Side-chain replacements in a minibinder against peptidase S14

The target is peptidase S14 from Alphaproteobacteria.

Target sequence: MHATPLEPTAFAAPAVLLSGPVNHDMYRDFRRQLAAAAERDLVVVELSTLGGDPEVARMMGEDIRFHSALAPGRRFVFLGKAAIYSAGTTFMSFFARQNRYLTRGTRLMVHERKLDKTVKLNGPLTTCIAAAKAALHEIETSIAIQNEGFANLVAGSRVNLEEVLRRAPENWYVEAEEARNLGLIEAVL

Starting binder sequence: MRIEFVNDPVARFLLNLFIRYLRDVVYASAYREGDTDTYLLRFRVRIGDRERDVWITVEYRES

Predicted complex (target, then binder):
């Protein structure tokens, strides 16, 4: 694949502008803007976020992966500005490494989500087994989603999944130039 | 497997209920929060060669 590095002028008018928490409101806005950009061969998606819902990040990311697969003549490019935290890095990971750009001074933050759940149990404890198992299954699913996002983030870089898993519990902040040096992104603007 | 802190008989029962369905628990604790119906469970589980903490807050009523 010969994805040509983009000149800074390519980022002057992104097709999709997103800021704020990664949630269903952002997903709705993302879908609307993506549809409005249907005629563009170059679709720059700009994001600034302090985090949010990893399931929403995955929904948005799958849209990017899906459209990229269906339309090989179209190029979907990530532009991160200021902060790309948590769910934001999950979303970025759905773009090919060659299509990830950050502005100068932007920071990625990768962290291990605290695995916690509140469970309400009523009645005899023997009737609570199914609820306990459901809560544990939900936790297992959250771990699997997190690991998938980490693996997608570092695929083909100088960082392996085991290193991410080691750093994430202490909040791994990666400044834009460091991200480029590690091979997580294509370039800093 | 190591149980570090359990301060209440119901907390112990809830701990044992949940731990039955967890794999590779390294450490576990449970306690009742004050005079409430709230029980705090903490499990440290091993996944491969690393450990992860899991927190479960249980609001439990017998009837």
């Amino acid at each position: 694949m010969h994805a040509t590095p983009l000149e800074p002028t390519a980022f002057a008018a992104p097709a999709v502008l997103l800021s704020g928490p990664v949630n269903h409101d952002m997903y709705r806005d993302f879908r609307r803007q993506l549809a409005a950009a249907a005629e563009r061969d170059l679709v720059v998606v700009e994001l600034s976020t302090l985090g949010g819902d990893p399931e929403v990040a995955r929904m948005m990311g799958e849209d990017i992966r899906f459209h990229s697969a269906l339309a090989p003549g179209r190029r979907f490019v990530f532009l991160g500005k200021a902060a790309i935290y948590s769910a934001g890095t999950t979303f970025m990971s759905f773009f090919a490494r060659q299509n990830r750009y950050l502005t100068r001074g932007t920071r990625l933050m990768v962290h291990e989500r605290k695995l916690d759940k509140t469970v309400k149990l009523n009645g005899p404890l023997t009737t609570c087994i199914a609820a306990a198992k459901a809560a544990l299954h939900e936790i297992e699913t959250s771990i699997a989603i997190q690991n998938e996002g980490f693996a997608n983030l570092v695929a083909g870089s100088r960082v392996n999944l085991e290193e991410v898993l080691r750093r994430a519990p202490e909040n791994w902040y990666v400044e834009a130039e460091e991200a480029r040096n590690l091979g997580l992104i294509e370039a800093v603007l | 497997m190591r149980i570090e802190f359990v301060n209440d008989p119901v907390a112990r029962f809830l701990l044992n209920l949940f731990i039955r369905y967890l794999r590779d628990v390294v450490y576990a604790s449970a306690y009742r929060e004050g005079d409430t119906d709230t029980y705090l469970l903490r499990f440290r589980v091993r996944i491969g060669d690393r450990e992860r903490d899991v927190w479960i807050t249980v609001e439990y009523r017998e009837s």

All structures and changes in binding described here come from computer prediction, and none was measured in a laboratory.

Round 1. What happens when the starting binder receives R52K and Y60K? Its Arg52 forms a salt bridge with the target's Glu112, hydrogen-bonds to the backbone of Arg113 and touches Leu115. Its Tyr60 rests against the target's Leu121 and Leu125.

Prediction: The design ranks worse, and the start remains the running best. No reliable bound structure emerges. Lysine has neither arginine's branched hydrogen-bonding group nor tyrosine's ring, so either replacement could be responsible.

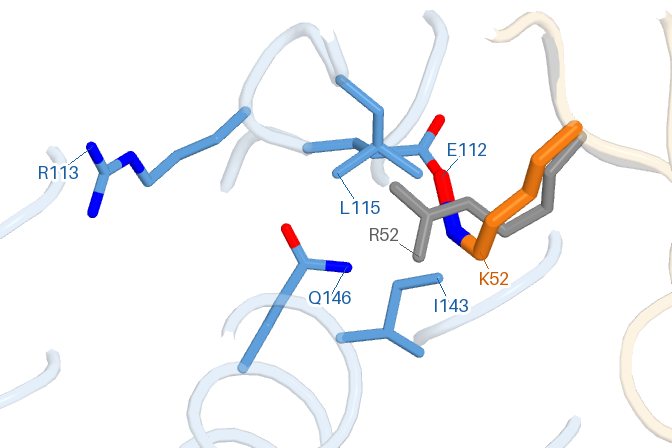
R52K near the target's Glu112, Arg113 and Leu115, with the old side chain gray, the new one orange and target residues blue. In every panel, a dashed line is a polar contact in that particular model; the description keeps to bonds found in a majority of the models.

Round 2. How do V54A and E59R fare? Binder Val54 touches the target's Leu115 and Ile139. Glu59, on the same strand, makes backbone hydrogen bonds with target Val119 and Leu121 and lies against Lys120.

Prediction: Predicted binding is much weaker, and both are dropped. The binder's placement is uncertain. Alanine may leave a hydrophobic gap, and arginine may repel Lys120.

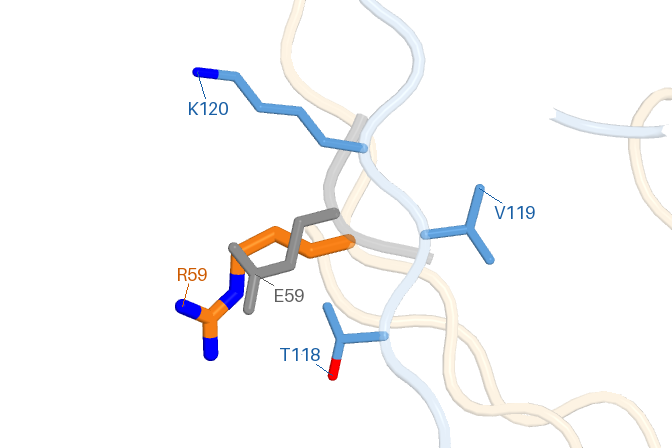
E59R beside the target's Thr118, Val119 and Lys120.

Round 3. What does F18L do alone? Phe18, in the binder's helix, contacts Ala132 and Leu136 on a target helix.

Prediction: It ranks far worse and is discarded. The complex cannot be modelled with confidence, but leucine is also hydrophobic, so the ring's size or flat shape probably matters.

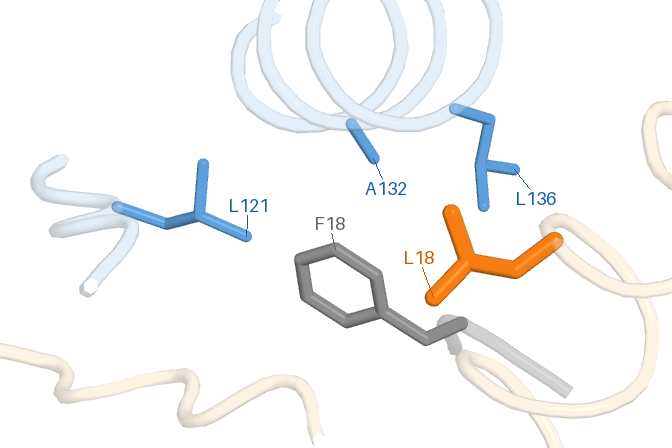
F18L with the target's Leu121, Ala132 and Leu136.

Round 4. What follows from D49Y? Asp49 sits in a binder loop and makes no consistent contact with the target.

Prediction: The replacement is predicted to strengthen binding greatly, giving a new running best. Tyr49 only grazes the target's Glu162, which hardly explains so large a change. Removing a negative charge near that glutamate may contribute.

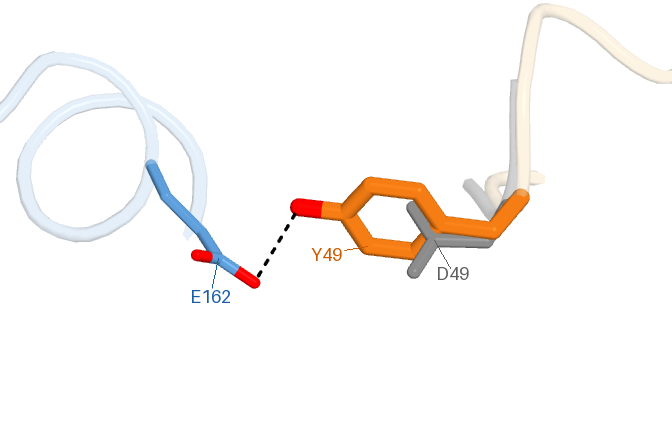
D49Y near the target's Glu162.

Round 5. With Tyr49 in place, what is the effect of L14F and I56T? The binder's helical Leu14 touches target Leu125, and Ile56 on its strand touches target Ile139.

Prediction: Predicted binding is far weaker, so neither stays. There is no dependable pose to inspect. Phenylalanine might crowd the interface, or threonine's hydroxyl might sit poorly against Ile139.

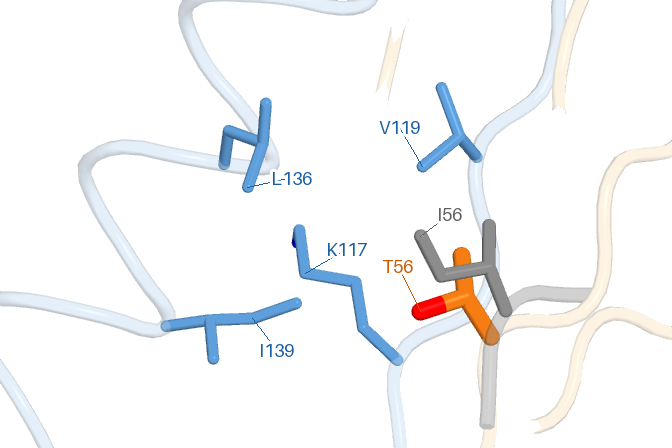
I56T among the target's Lys117, Val119, Leu136 and Ile139.

Round 6. How does the binder respond to F18V and Y60L? Phe18 meets the target's Ala132 and Leu136, while Tyr60 covers Leu121 and Leu125 and hydrogen-bonds to the backbone of Gly123.

Prediction: The pair ranks far worse and is rejected, with the binding arrangement unresolved. Both replacements exchange a ring for a smaller side chain, and leucine cannot supply tyrosine's hydroxyl. Their separate costs are unknown.

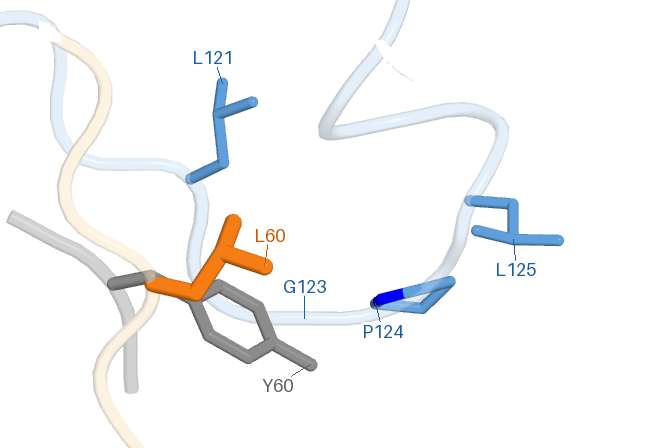
Y60L with the target's Leu121, Gly123, Pro124 and Leu125.

Round 7. What does R61I change? Binder Arg61 forms backbone hydrogen bonds with the target's Leu121 and Gly123.

Prediction: The rank is about the same, and the running best keeps arginine. Ile61 makes the same bonds, which presumably survive because they involve only the main chain.

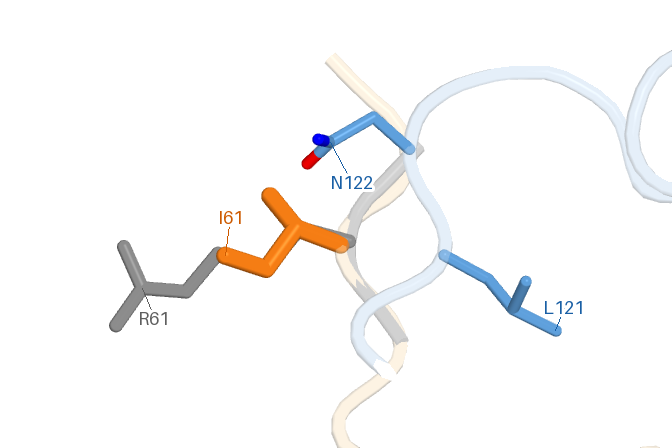
R61I beside the target's Leu121 and Asn122.

Round 8. What comes of N7D with Y49D? Binder Asn7 lies in a loop with no regular target partner, and Tyr49 brushes the target's Glu162.

Prediction: Together they are predicted to weaken binding, so Asn7 and Tyr49 remain. Neither aspartate settles against the target. Undoing the gain from round 4 is the likely cause, although N7D may contribute.

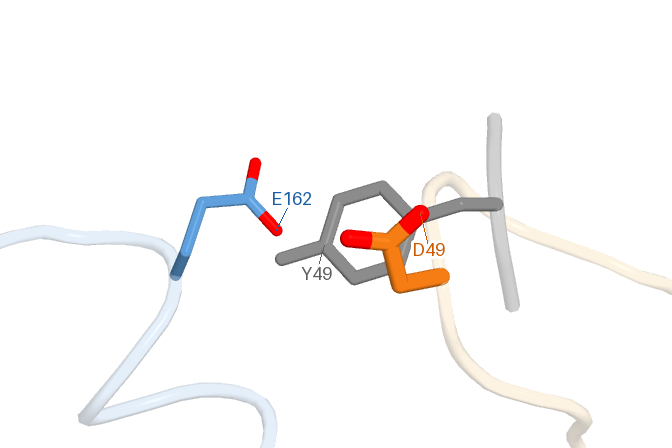
Y49D near the target's Glu162.

Round 9. How do F18M and R50Y compare with the running best? Binder Phe18 lies against target Ala132 and Leu136, and Arg50 forms a salt bridge with target Glu112.

Prediction: They rank far worse and are set aside. Met18 retains both contacts, while Tyr50 lies against the target's Arg166 and cannot make the salt bridge. Binder Arg52 trades its contacts with Arg113 and Leu115 for a hydrogen bond to Leu165's backbone. The lost charge pairing and the lost Phe18 ring are both plausible causes.

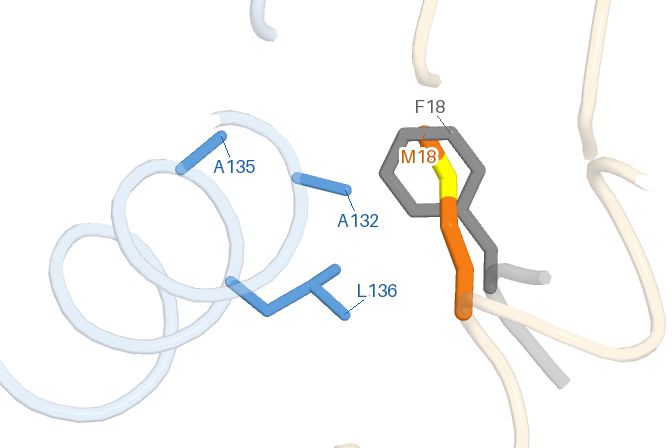
F18M with the target's Ala132, Ala135 and Leu136.

Round 10. What results from V25P and E59L? Binder Val25 is a loop residue with no lasting target contact. Glu59 touches target Lys120 and bonds through its backbone to Val119 and Leu121.

Prediction: Predicted binding is stronger, and both join Tyr49 in the running best. Leu59 keeps those interactions and adds Thr118, while Pro25 stays off the target. Elsewhere, binder Ile47 gains contact with Ile143, and Val54 with Ile139. Leucine may suit the nonpolar parts of Thr118 and Lys120, or proline may stiffen the loop; the credit cannot be divided.

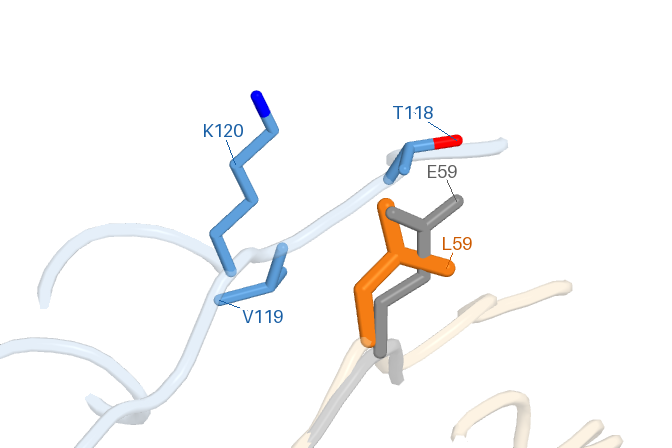
E59L beside the target's Thr118, Val119 and Lys120.

Round 11. What do W55R and R61H do? Binder Trp55 touches the target's Lys114 and Asp116, with backbone bonds to Leu115 and Lys117. Arg61 has its backbone bonds to Leu121 and Gly123.

Prediction: The rank hardly moves, and the running best stands. Arg55 touches Asp116 but no longer Lys114, and some contacts made by binder Arg50, Val54 and Glu62 disappear. Both new residues preserve their backbone bonds, which may matter more here than side-chain identity.

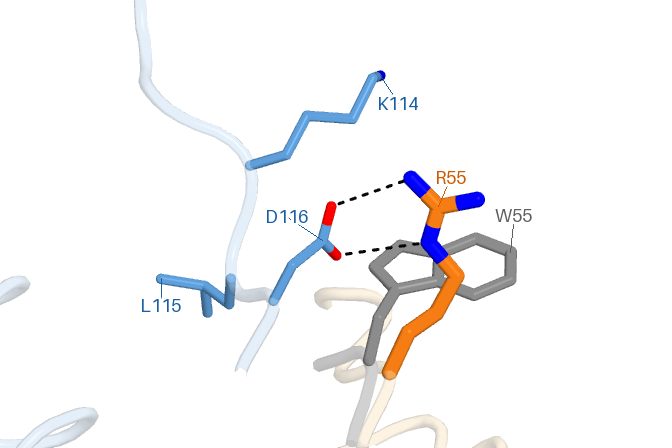
W55R with the target's Lys114, Leu115 and Asp116.

Round 12. How does F18L fare in the current running best? Binder Phe18 still contacts the target's Ala132 and Leu136.

Prediction: It ranks worse and is not kept. Leu18 reaches both residues, but neighboring binder Leu17 loses Ala132. The smaller side chain probably fills the space between the helices less well, even with the same partners.

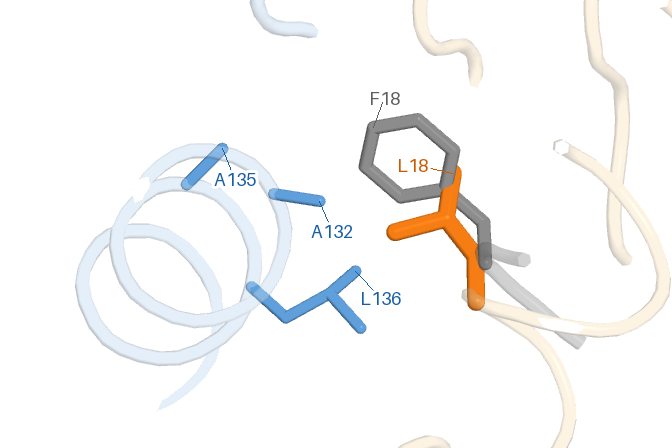
F18L with the target's Ala132, Ala135 and Leu136.

Round 13. What happens with V54A and L59Q? Binder Val54 contacts target Leu115 and Ile139. Leu59 lies across Thr118 and Lys120, with backbone bonds to Val119 and Leu121.

Prediction: The pair is predicted to weaken binding sharply and is dropped. Ala54 loses Ile139, and Gln59 loses Thr118 while keeping the backbone bonds. Binder Arg50 also loses its salt bridge to Glu112. Reduced hydrophobic contact is a likely cause. V54A appears in round 2 as well, but is not tested alone.

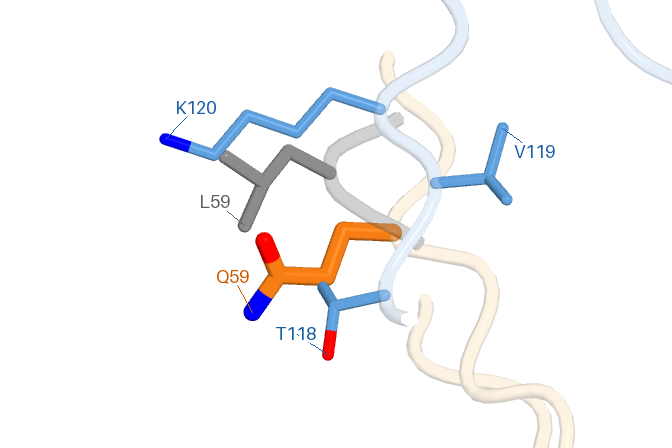
L59Q beside the target's Thr118, Val119 and Lys120.

Round 14. What is the effect of D53E and E62K? Binder Asp53 lightly touches target Leu115, and Glu62, just beyond the strand, makes a backbone hydrogen bond with Gly123.

Prediction: Predicted binding is much weaker, leaving the running best unchanged. Neither new residue holds a target contact. Binder Phe18 moves from Leu136 toward Leu121 and Cys128, and Arg50's salt bridge breaks. The binder appears to shift, though the contacts do not show why.

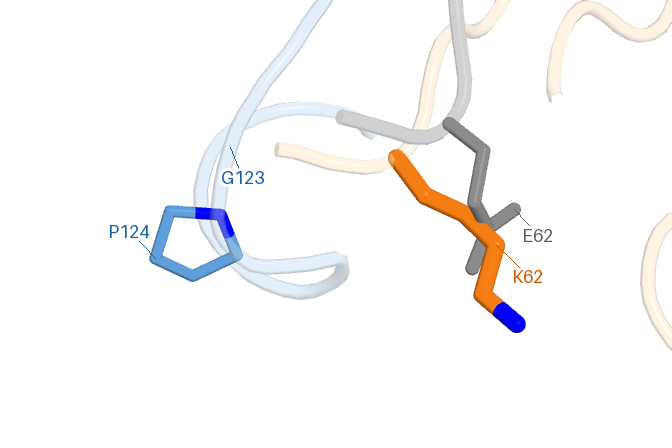
E62K near the target's Gly123 and Pro124.

Round 15. How do L22P and R50H fare? Binder Leu22, just after the helix, touches target Leu136. Arg50 pairs with Glu112, touches Leu165 and hydrogen-bonds to that leucine's backbone.

Prediction: They rank far worse and are discarded. Pro22 leaves the target, His50 only skims Arg166, and binder Arg52 again loses Arg113 and Leu115. Proline may distort the end of the helix, and the shorter, mostly neutral histidine is probably a poor partner for Glu112.

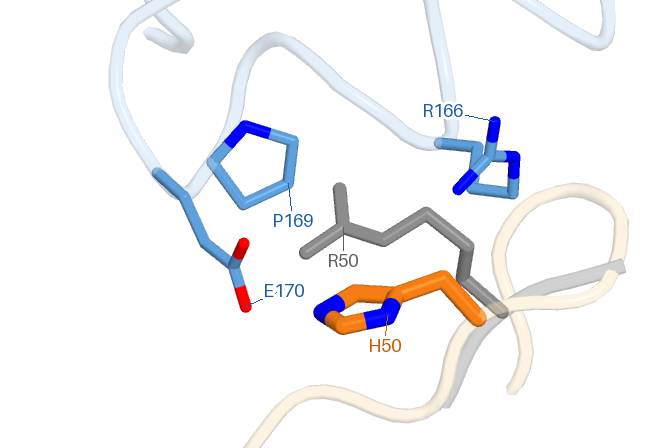
R50H near the target's Arg166, Pro169 and Glu170, with the old binder overlaid on the new pose.

Round 16. What follows from V45I and I47V, on one binder strand? Val45 has no persistent target contact, while Ile47 touches the target's Ile143.

Prediction: The design ranks better, and both are carried forward. Val47 retains Ile143, and Ile45 now just reaches it. In effect a methyl group moves along the strand, perhaps improving the fit, although neither replacement is isolated.

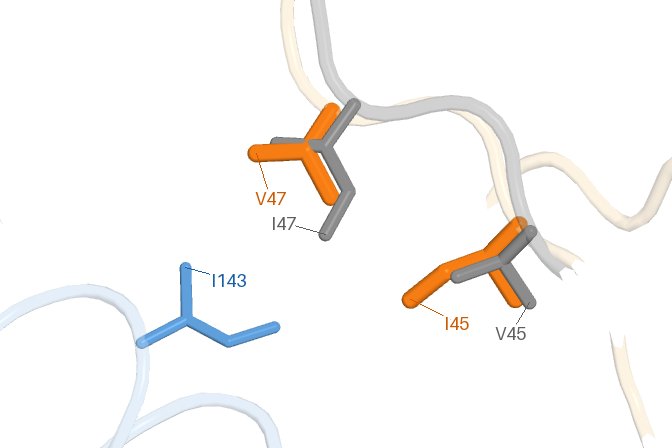
I47V and V45I beside the target's Ile143.

Round 17. What do D24N and R61I change? Binder Asp24 is in a loop without a stable target contact, and Arg61 bonds through its backbone to target Leu121 and Gly123.

Prediction: Predicted binding is essentially unchanged, and neither is adopted. Asn24 remains uninvolved and Ile61 keeps the backbone bonds, suggesting that neither charge matters much.

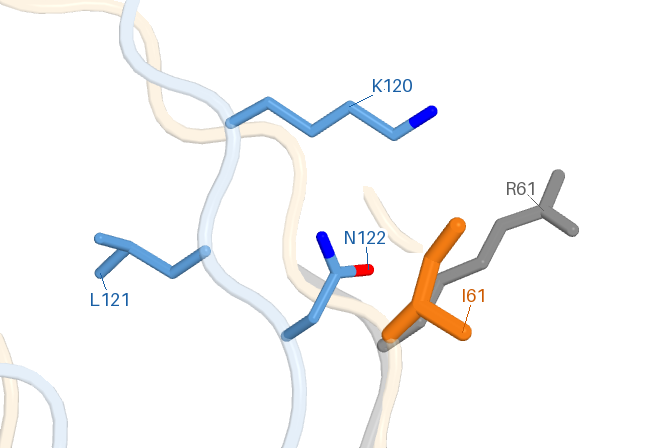
R61I with the target's Lys120, Leu121 and Asn122.

Round 18. What comes of F5G with R61I? Phe5, on the binder's first strand, does not consistently touch the target. Arg61 again offers backbone bonds to target Leu121 and Gly123.

Prediction: The design ranks about level with the running best, which stays. Gly5 makes no steady contact either, Ile61 retains its bonds, and binder Tyr49 loses Glu162. That particular contact therefore seems dispensable. A level rank does not establish that the binder would fold equally well with glycine.

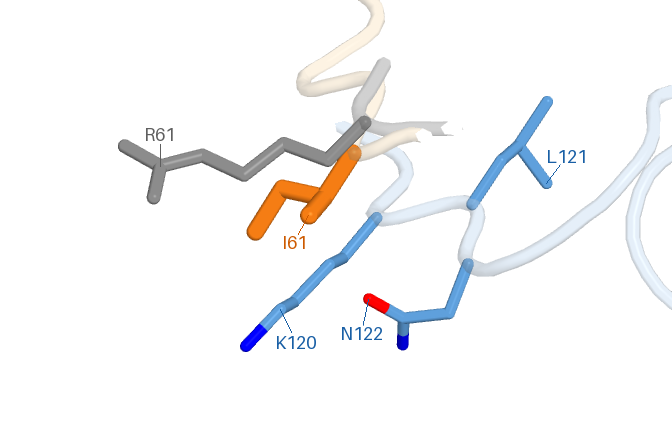
R61I near the target's Lys120, Leu121 and Asn122.

The best design overall comes from round 16 and carries V25P, V45I, I47V, D49Y and E59L. It ranks far better than the start, and its interface is predicted with confidence.

Final binder sequence: MRIEFVNDPVARFLLNLFIRYLRDPVYASAYREGDTDTYLLRFRIRVGYRERDVWITVLYRES

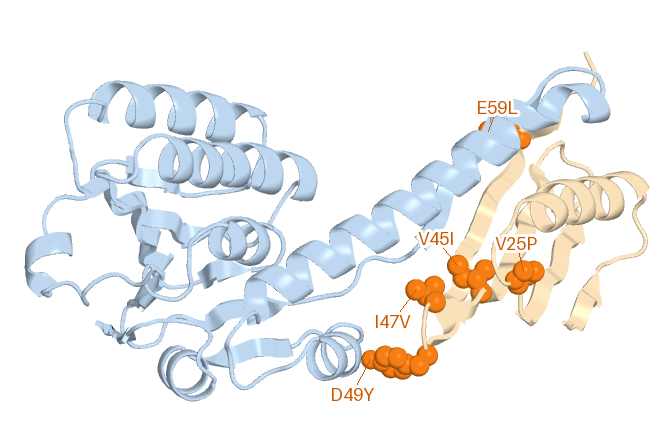
The whole final complex, with the target pale blue, the binder pale orange and side chains that differ from the start as orange spheres.

For this target, the predictions favor a binder strand that pairs with the target's strand, using the backbones of binder residues 55, 57, 59 and 61. Side chains at 55 and 61 appear flexible in identity, while leucine at 59 belongs to a favored pair with Pro25.

Beside this pairing, the predictions favor a well-filled hydrophobic surface. Binder Phe18 and Leu22 meet target Leu136, Leu14 and Tyr60 meet Leu125, Val54 and Ile56 meet Ile139, and Ile45 and Val47 lie by Ile143. The evidence is clearest for the ring at 18, where leucine alone ranks worse in both backgrounds. At the interface's edge, the predictions favor arginines at 50 and 52 facing target Glu112, and tyrosine over aspartate at 49.

They disfavor smaller or more polar side chains in the hydrophobic patch, loss of either arginine, and the D53E and E62K combination. Most of these cautions rest on paired replacements, so they are less certain than the preferences at 18 and 49.